Fitting a minibinder to a bacteriophage protein from Burkholderiaceae

The site on this target, a bacteriophage protein from Burkholderiaceae, posed a problem of mixed chemistry. Its helices presented oily and aromatic side chains alongside amides and charged groups. Covering an oily surface is generally favorable, but covering a polar group strips away water whose hydrogen bonds then need replacing.

Target sequence: MTYTQFYSGILDALGPPDHNPINNIARERVRTMIKVAQAYEAGKLSLSDLQETEREQLSGMQVDLNRDAAEKQASAERSARVAAALNNAAVIMQNQQMINNMNRPVVTNCSRFGNNVSCSTF

Starting minibinder, 68 residues: MEKKYTLKELLEIAKEAIKAIKEGKDYTLNLDEEKMTFNAEEDDSLLGKLVYVIFKARLEYGDDNDEN

Modelled complex:
């Protein structure tokens, strides 16, 4: 089996592009390797050139996957902060309703301190 | 000793894994005592992750004297 047959077989199995950019970028990297493998088998590149290109594609995929993971984590953290903010707003609204229900204009306490009387209204 | 894989062997492994991912099935890839599980419910990027694993397996476990 040639390198062209190998990478072509992978691309064929992957099938058409989908909506996921990571899967589609991976397809393009396999397609790049098909072209490189064809050049190697035509005697235009050495085996070392082929292997260096394979290492370059692997390194690029690691960057792609790390970026995707970081973006997914950042999105999850933003969603958690939004959920926390919404929960805090709900708690504030709940407390304001409770405070409004308890705040009636009443004279509640008069206390003596020495000869002075002090009254507090809530 | 470490196992070497021919291009044909790696292609058949890749095809089996890709088929499982497209069918929404979990798949455990086993390459020389290294096991990687692809859970279809966790990630819609699994094909991309599989391609990464195949490139890595090609470089780490590949038989570089294939047909030389």
């Amino acid at each position: 089996m040639t390198y062209t047959q190998f990478y072509s077989g992978i691309l064929d199995a992957l099938g058409p592009p989908d909506h996921n950019p990571i899967n589609n970028i991976a397809r393009e990297r396999v397609r790049t390797m098909i072209k490189v493998a064809q050049a190697y088998e035509a005697g235009k590149l050495s085996l070392s050139d082929l292997q260096e290109t394979e290492r370059e594609q692997l390194s690029g995929m690691q960057v792609d996957l790390n970026r995707d993971a970081a973006e997914k984590q950042a999105s999850a953290e933003r969603s958690a902060r939004v959920a926390a903010a919404l929960n805090n707003a709900a708690v504030i609204m709940q407390n304001q309703q409770m405070i409004n229900n308890m705040n009636r204009p009443v004279v509640t306490n008069c206390s003596r301190f020495g000869n002075n009387v002090s009254c507090s209204t809530f | 000793m470490e196992k070497k894989y021919t291009l044909k062997e790696l292609l058949e492994i890749a095809k089996e894994a890709i088929k499982a991912i497209k069918e929404g099935k979990d798949y455990t890839l086993n390459l020389d005592e290294e096991k990687m599980t692809f859970n279809a419910e966790e990630d819609d990027s699994l094909l991309g992750k599989l391609v990464y694993v195949i490139f890595k397996a090609r470089l780490e476990y590949g038989d570089d004297n294939d047909e030389n």

In each round, a script mutated the working design, meaning the best one so far, and the variant was compared with it. All structures and changes in binding described here were computed from predicted interfaces, not measured.

Round 1. From what the model said, L47E with N68L likely had no effect on binding. In the binder's second helix, Glu47 kept leucine's contacts with target Leu14 and Asn23. It added a salt bridge to target Arg27 but also sat near the target's negative Asp18, so attraction and repulsion may have offset each other. Some polar contacts elsewhere disappeared, and the binder's terminal Leu68 found no lasting partner. Neither mutation was kept.

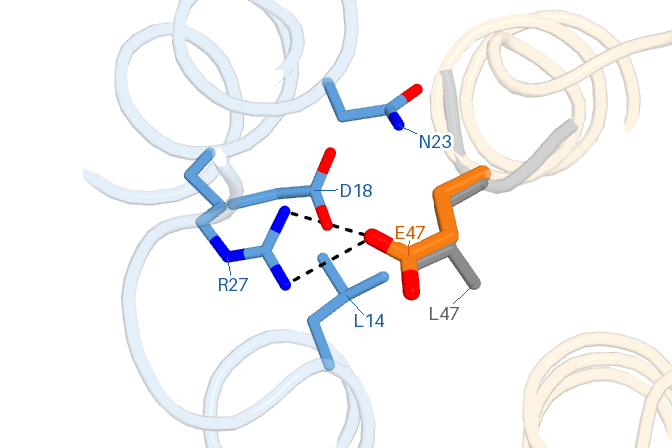
L47E beside target Leu14, Asp18, Asn23 and Arg27, with the old side chain gray, the new one orange and target residues blue. The close-ups each come from a single predicted structure, whose polar contacts are dashed; the text goes by what most predictions agree on, which may be fewer bonds.

Round 2. The G48A variant was predicted to bind the target about equally well. Binder position 48, in the second helix, retained its backbone hydrogen bond to target Asn23, and alanine reached target Ile22. However, binder Ser45 lost its own contact with Ile22 and its hydrogen bonds to target Asn20 and Lys72, suggesting an even trade. Glycine stayed.

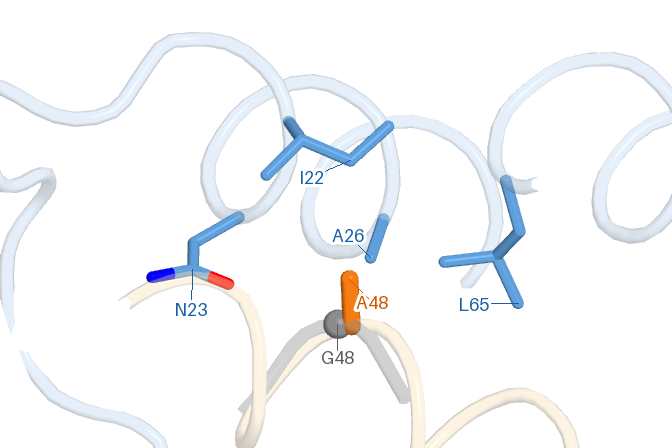
G48A with target Ile22, Asn23, Ala26 and Leu65.

Round 3. Put simply, L59I left the binder sticking just as before in the model. Isoleucine branches closer to the backbone than leucine, but both lay against target Glu54, Arg55 and Leu58 from this position late in the second helix. The mutation was set aside.

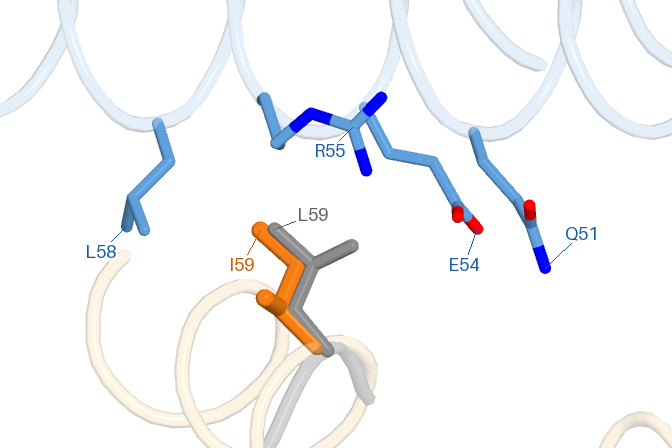
L59I with target Gln51, Glu54, Arg55 and Leu58.

Round 4. Against the target, the form carrying L59E and E67I was computed to perform on a par with the working design. Binder Glu59 still touched target Leu58 but no longer Glu54 or Arg55, while Ile67 in the binder's tail only grazed target Met1. New contacts elsewhere, including a hydrogen bond from binder Arg58 to target Tyr7, may have compensated. Both mutations were dropped.

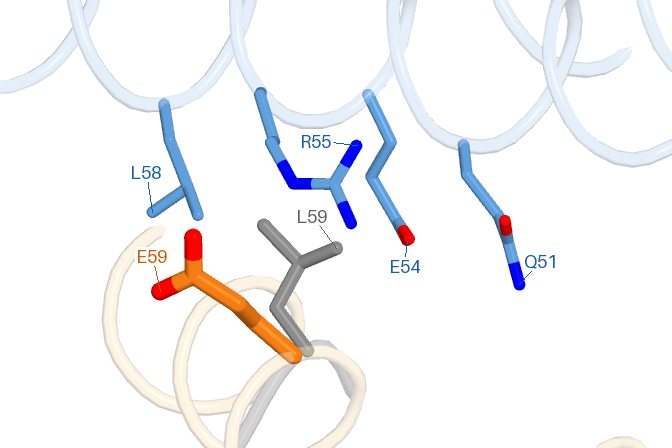
L59E near target Glu54, Arg55 and Leu58.

Round 5. According to the model, V51T likely made no difference to binding. Threonine resembles valine with a hydroxyl in place of a methyl group. From the binder's second helix it still met target Ala26 and Met61, and the loss of contact with target Leu14 appeared tolerable. Valine remained.

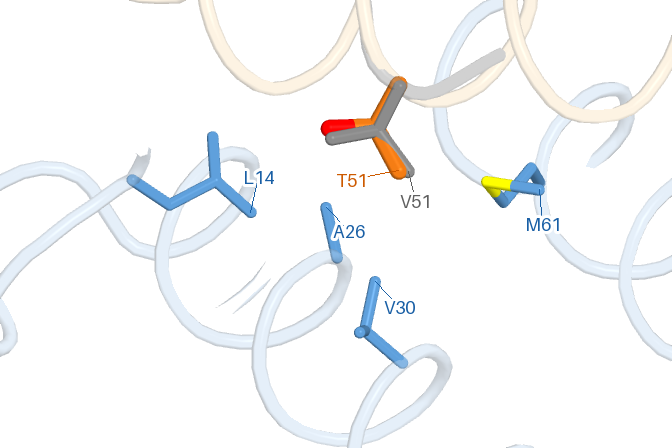
V51T among target Leu14, Ala26, Val30 and Met61.

Round 6. The D66M variant was expected to bind about as well as the working design. Asp66 in the binder's tail had rested against target Tyr3 and hydrogen-bonded to it, whereas methionine made no persistent contact. That bond may have been worth little, as is common where water competes for the same groups. The mutation was not adopted.

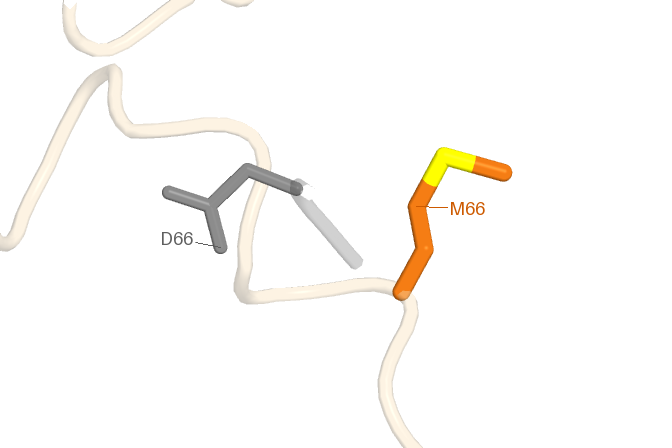
D66M, with the old binder laid onto the new pose and no target residue near enough to draw.

Round 7. In simple terms, D64H left the predicted grip unchanged. Asp64, also in the binder's tail, had only brushed target Tyr3, Leu47 and Gln51. Histidine formed a hydrogen bond to that glutamine, but an added bond need not repay the cost of displacing water and ordering a loop. Aspartate was retained.

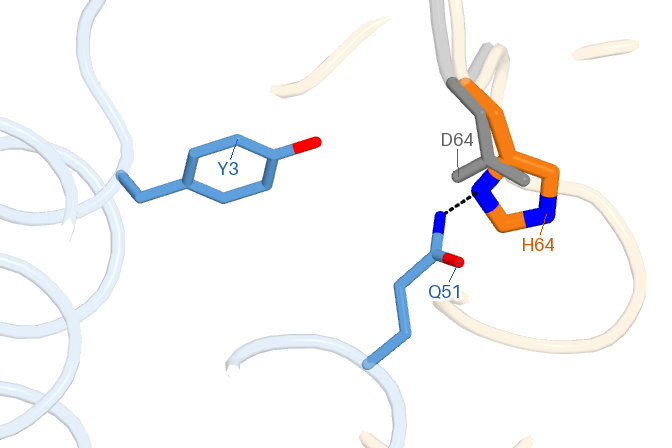
D64H with target Tyr3 and Gln51.

Round 8. The form with K8I and R58H performed level with the working design in the calculation. In the binder's first helix, Ile8 touched target Met1 as lysine had. In the second, His58 stayed against target Tyr3 and Glu54, replacing arginine's salt bridge to Glu54 with a hydrogen bond. Keeping the same partners may explain the tie, and neither mutation went forward.

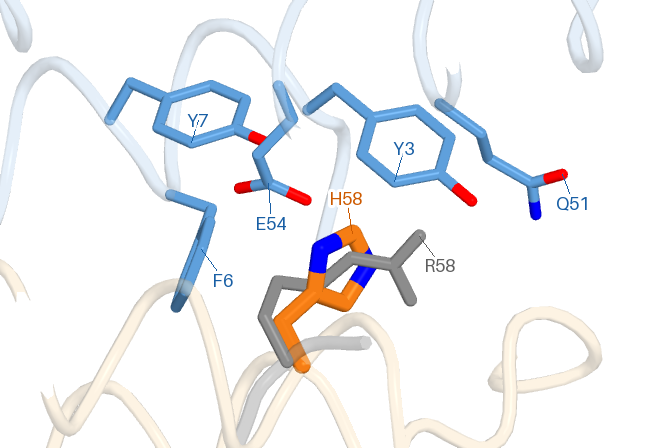
R58H with target Tyr3, Phe6, Tyr7, Gln51 and Glu54.

Round 9. Judging by the model, K49R with L59V likely left binding where it was. Binder Lys49, in the second helix, had leaned on target Leu65, which arginine scarcely reached. The smaller binder Val59 still covered target Glu54, Arg55 and Leu58, suggesting that this patch accepted several aliphatic shapes. The working design stood.

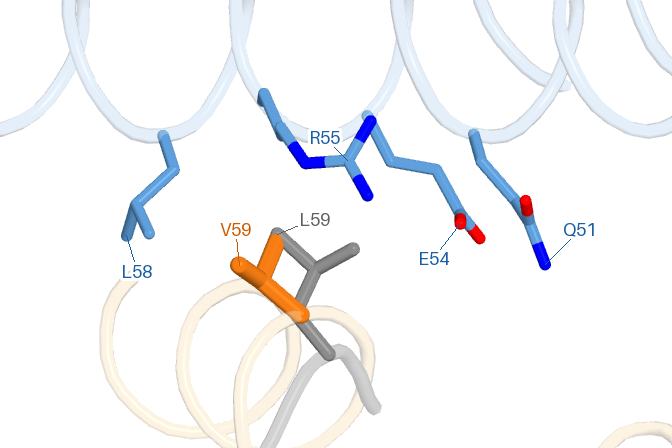
L59V beside target Glu54, Arg55 and Leu58.

Round 10. The variant combining M36Y and L59I was predicted to bind the target better. Position 36, on the binder's second strand, had no stable target contact as either methionine or tyrosine, and binder Ile59 met the same target residues as leucine. Elsewhere, contacts were only lost, including those of binder Phe55 with target Val30 and binder Arg58 with target Tyr3. The contacts therefore did not explain the gain. Since L59I alone had been neutral, Tyr36 may have acted indirectly, by itself or together with Ile59. Both mutations entered the working design.

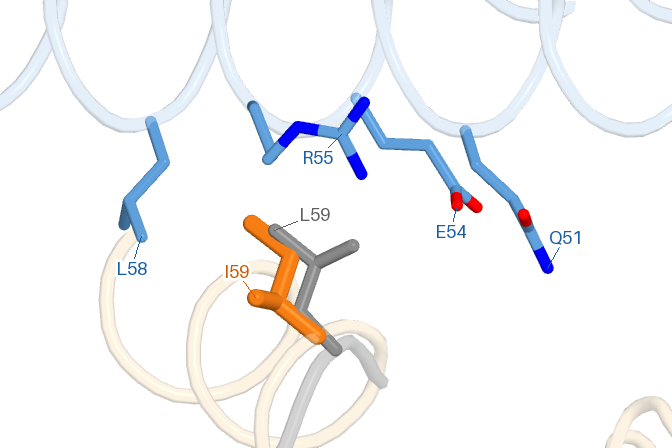
L59I shown against target Gln51, Glu54, Arg55 and Leu58.

Round 11. Put simply, L7A with G48K made the modelled binder stick less tightly. Leu7, in the binder's first helix, had spanned target Met1, Tyr3 and Phe6, but alanine reached only Met1. Binder Lys48 gained a salt bridge to target Asp68 and contact with target Ile22 and Leu65, while losing the backbone hydrogen bond to target Asn23. Lost aromatic packing, new bulk at a former glycine, or both could have been responsible. The pair was discarded.

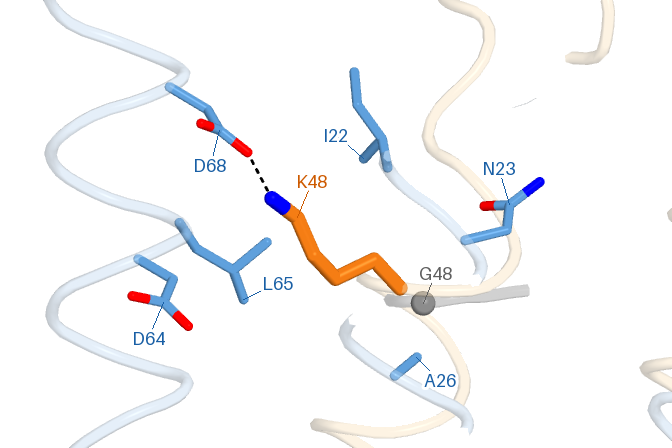
G48K with target Ile22, Asn23, Leu65 and Asp68.

Round 12. Against the target, the form carrying D44S and I59H was predicted to perform worse than the working design. Ser44, in the binder loop before the second helix, preserved the backbone hydrogen bonds to target Asn20 and Asn23 and added a bond to Asn20. Binder His59 hydrogen-bonded to target Glu54 but gave up contact with target Arg55. Binder Ile54 and Lys56 also parted from target Phe6 and Leu58, respectively. Poorer helix packing may have outweighed the polar gains, though neither mutation could be blamed separately. Both were rejected.

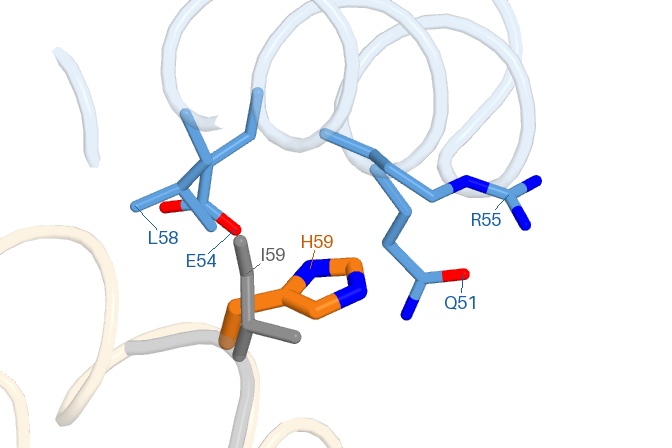
I59H with target Gln51, Glu54, Arg55 and Leu58.

Round 13. From what the model said, L7K likely had no effect on binding. Binder Lys7 maintained contact with target Met1, Tyr3 and Phe6, added Thr2, and hydrogen-bonded to the Met1 backbone. Lysine carries a long hydrocarbon stem beneath its charge, which plausibly stood in for leucine over a distance that alanine could not span. Leucine was kept.

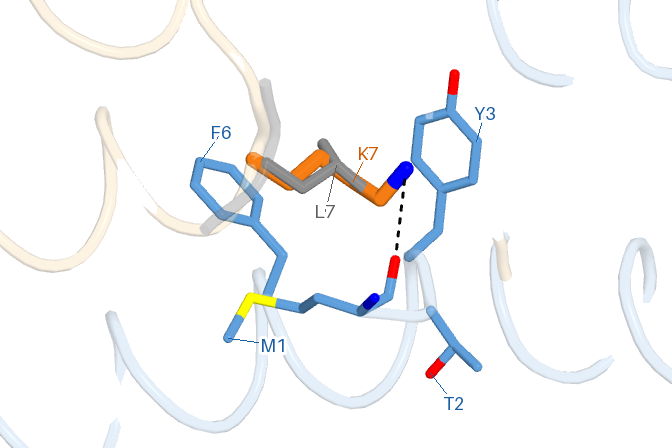
L7K beside target Met1, Thr2, Tyr3 and Phe6.

Round 14. The L11V variant bound about equally well, by prediction. The shorter side chain in the binder's first helix still met target Met1, Phe6 and Gly9 but fell short of Ile10. Binder Lys15 picked up target Gly9 while binder Lys8 released target Met1, suggesting that the helix redistributed its contacts. Valine was not carried forward.

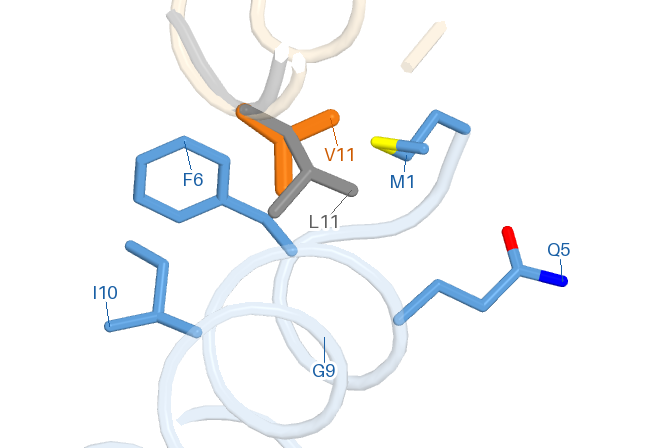
L11V with target Met1, Phe6, Gly9 and Ile10.

Round 15. In short, K8I with S45I left the binder's computed hold just as before. Binder Ile8 again touched target Met1. In the binder loop, Ile45 kept serine's contact with target Ile22 and extended to target Asp68, although a hydrocarbon cannot hydrogen-bond to a carboxylate. Binder Lys49 meanwhile lost target Leu65, perhaps cancelling any benefit. Neither mutation was retained.

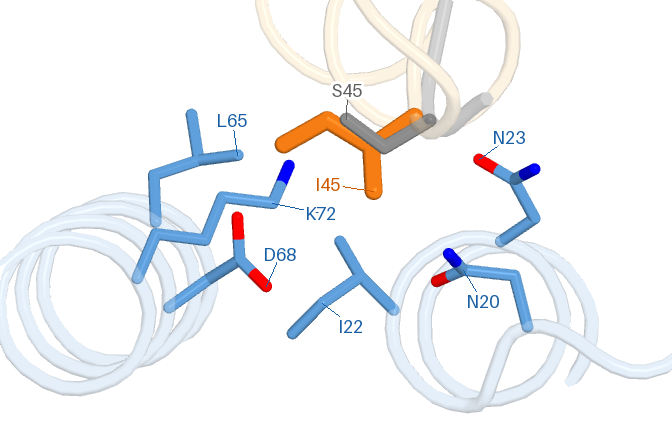
S45I among target Asn20, Ile22, Leu65, Asp68 and Lys72.

Round 16. Against the target, the S45Q form was predicted to perform better than the working design. Where binder Ser45 had touched target Ile22, glutamine lay against target Leu65 and hydrogen-bonded to both that residue's backbone and target Asp68. Binder Phe55 also gained contact with target Arg29, although binder Asp44 and Gly48 lost their backbone bonds to target Asn23. Glutamine probably suited the spot by combining reach with a polar tip, since serine was shorter and isoleucine had no such tip. The mutation was kept.

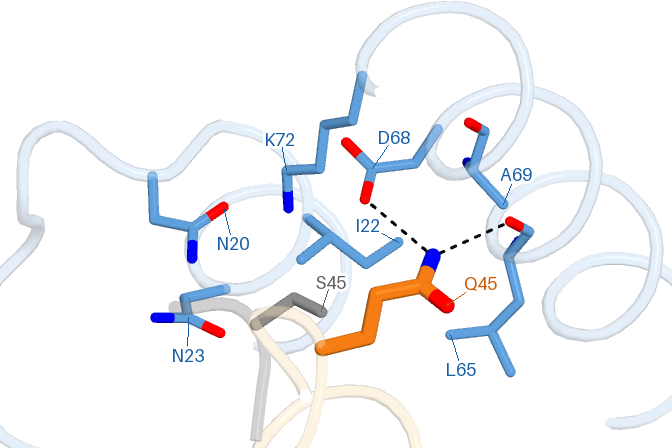
S45Q among target Ile22, Asn23, Leu65, Asp68 and Lys72.

The best design overall carried M36Y, S45Q and L59I. Its predicted binding was far better than that of the starting design, and its interface was modelled with confidence.

Final sequence: MEKKYTLKELLEIAKEAIKAIKEGKDYTLNLDEEKYTFNAEEDDQLLGKLVYVIFKARIEYGDDNDEN

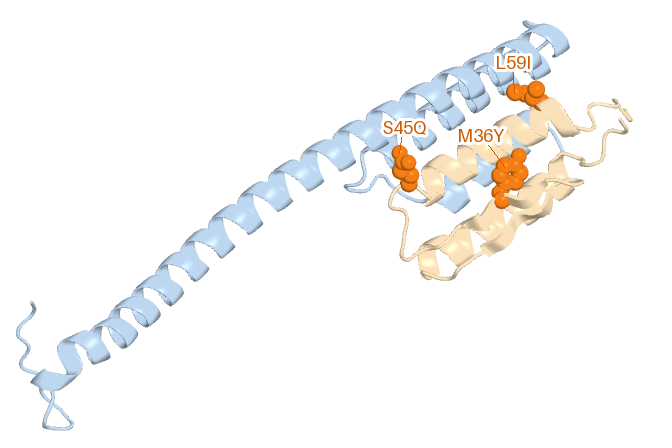
The whole final complex, with the target pale blue, the binder pale orange and the side chains changed by M36Y, S45Q and L59I as orange spheres.

Taken together, the predictions favored a hydrophobic face built from both binder helices. In the first, Leu7, Leu10, Leu11 and Ile18 covered the target stretch from Met1 to Leu14, including Phe6. In the second, Leu47, Val51, Tyr52, Ile54 and Phe55 supplied aliphatic and aromatic surface for target residues including Phe6, Tyr7, Leu14, Leu58, Met61 and Leu65. Binder position 59 accepted leucine, isoleucine or valine, with isoleucine favored in the company of Tyr36, which lay outside the steady contacts.

Around that face, the predictions favored polar groups able to reach a partner, most clearly glutamine at binder position 45 for target Leu65 and Asp68. The final model also paired binder Lys22 with the backbone of target Ala13 and Leu14, binder Asp44 with target Asn20 and Lys72, and binder Arg58 with target Glu54. Mutations in the binder's tail offered no predicted advantage. The combinations to avoid were L7A with G48K and D44S with I59H, each of which gained polar contacts while giving up some existing packing, and each of which weakened predicted binding.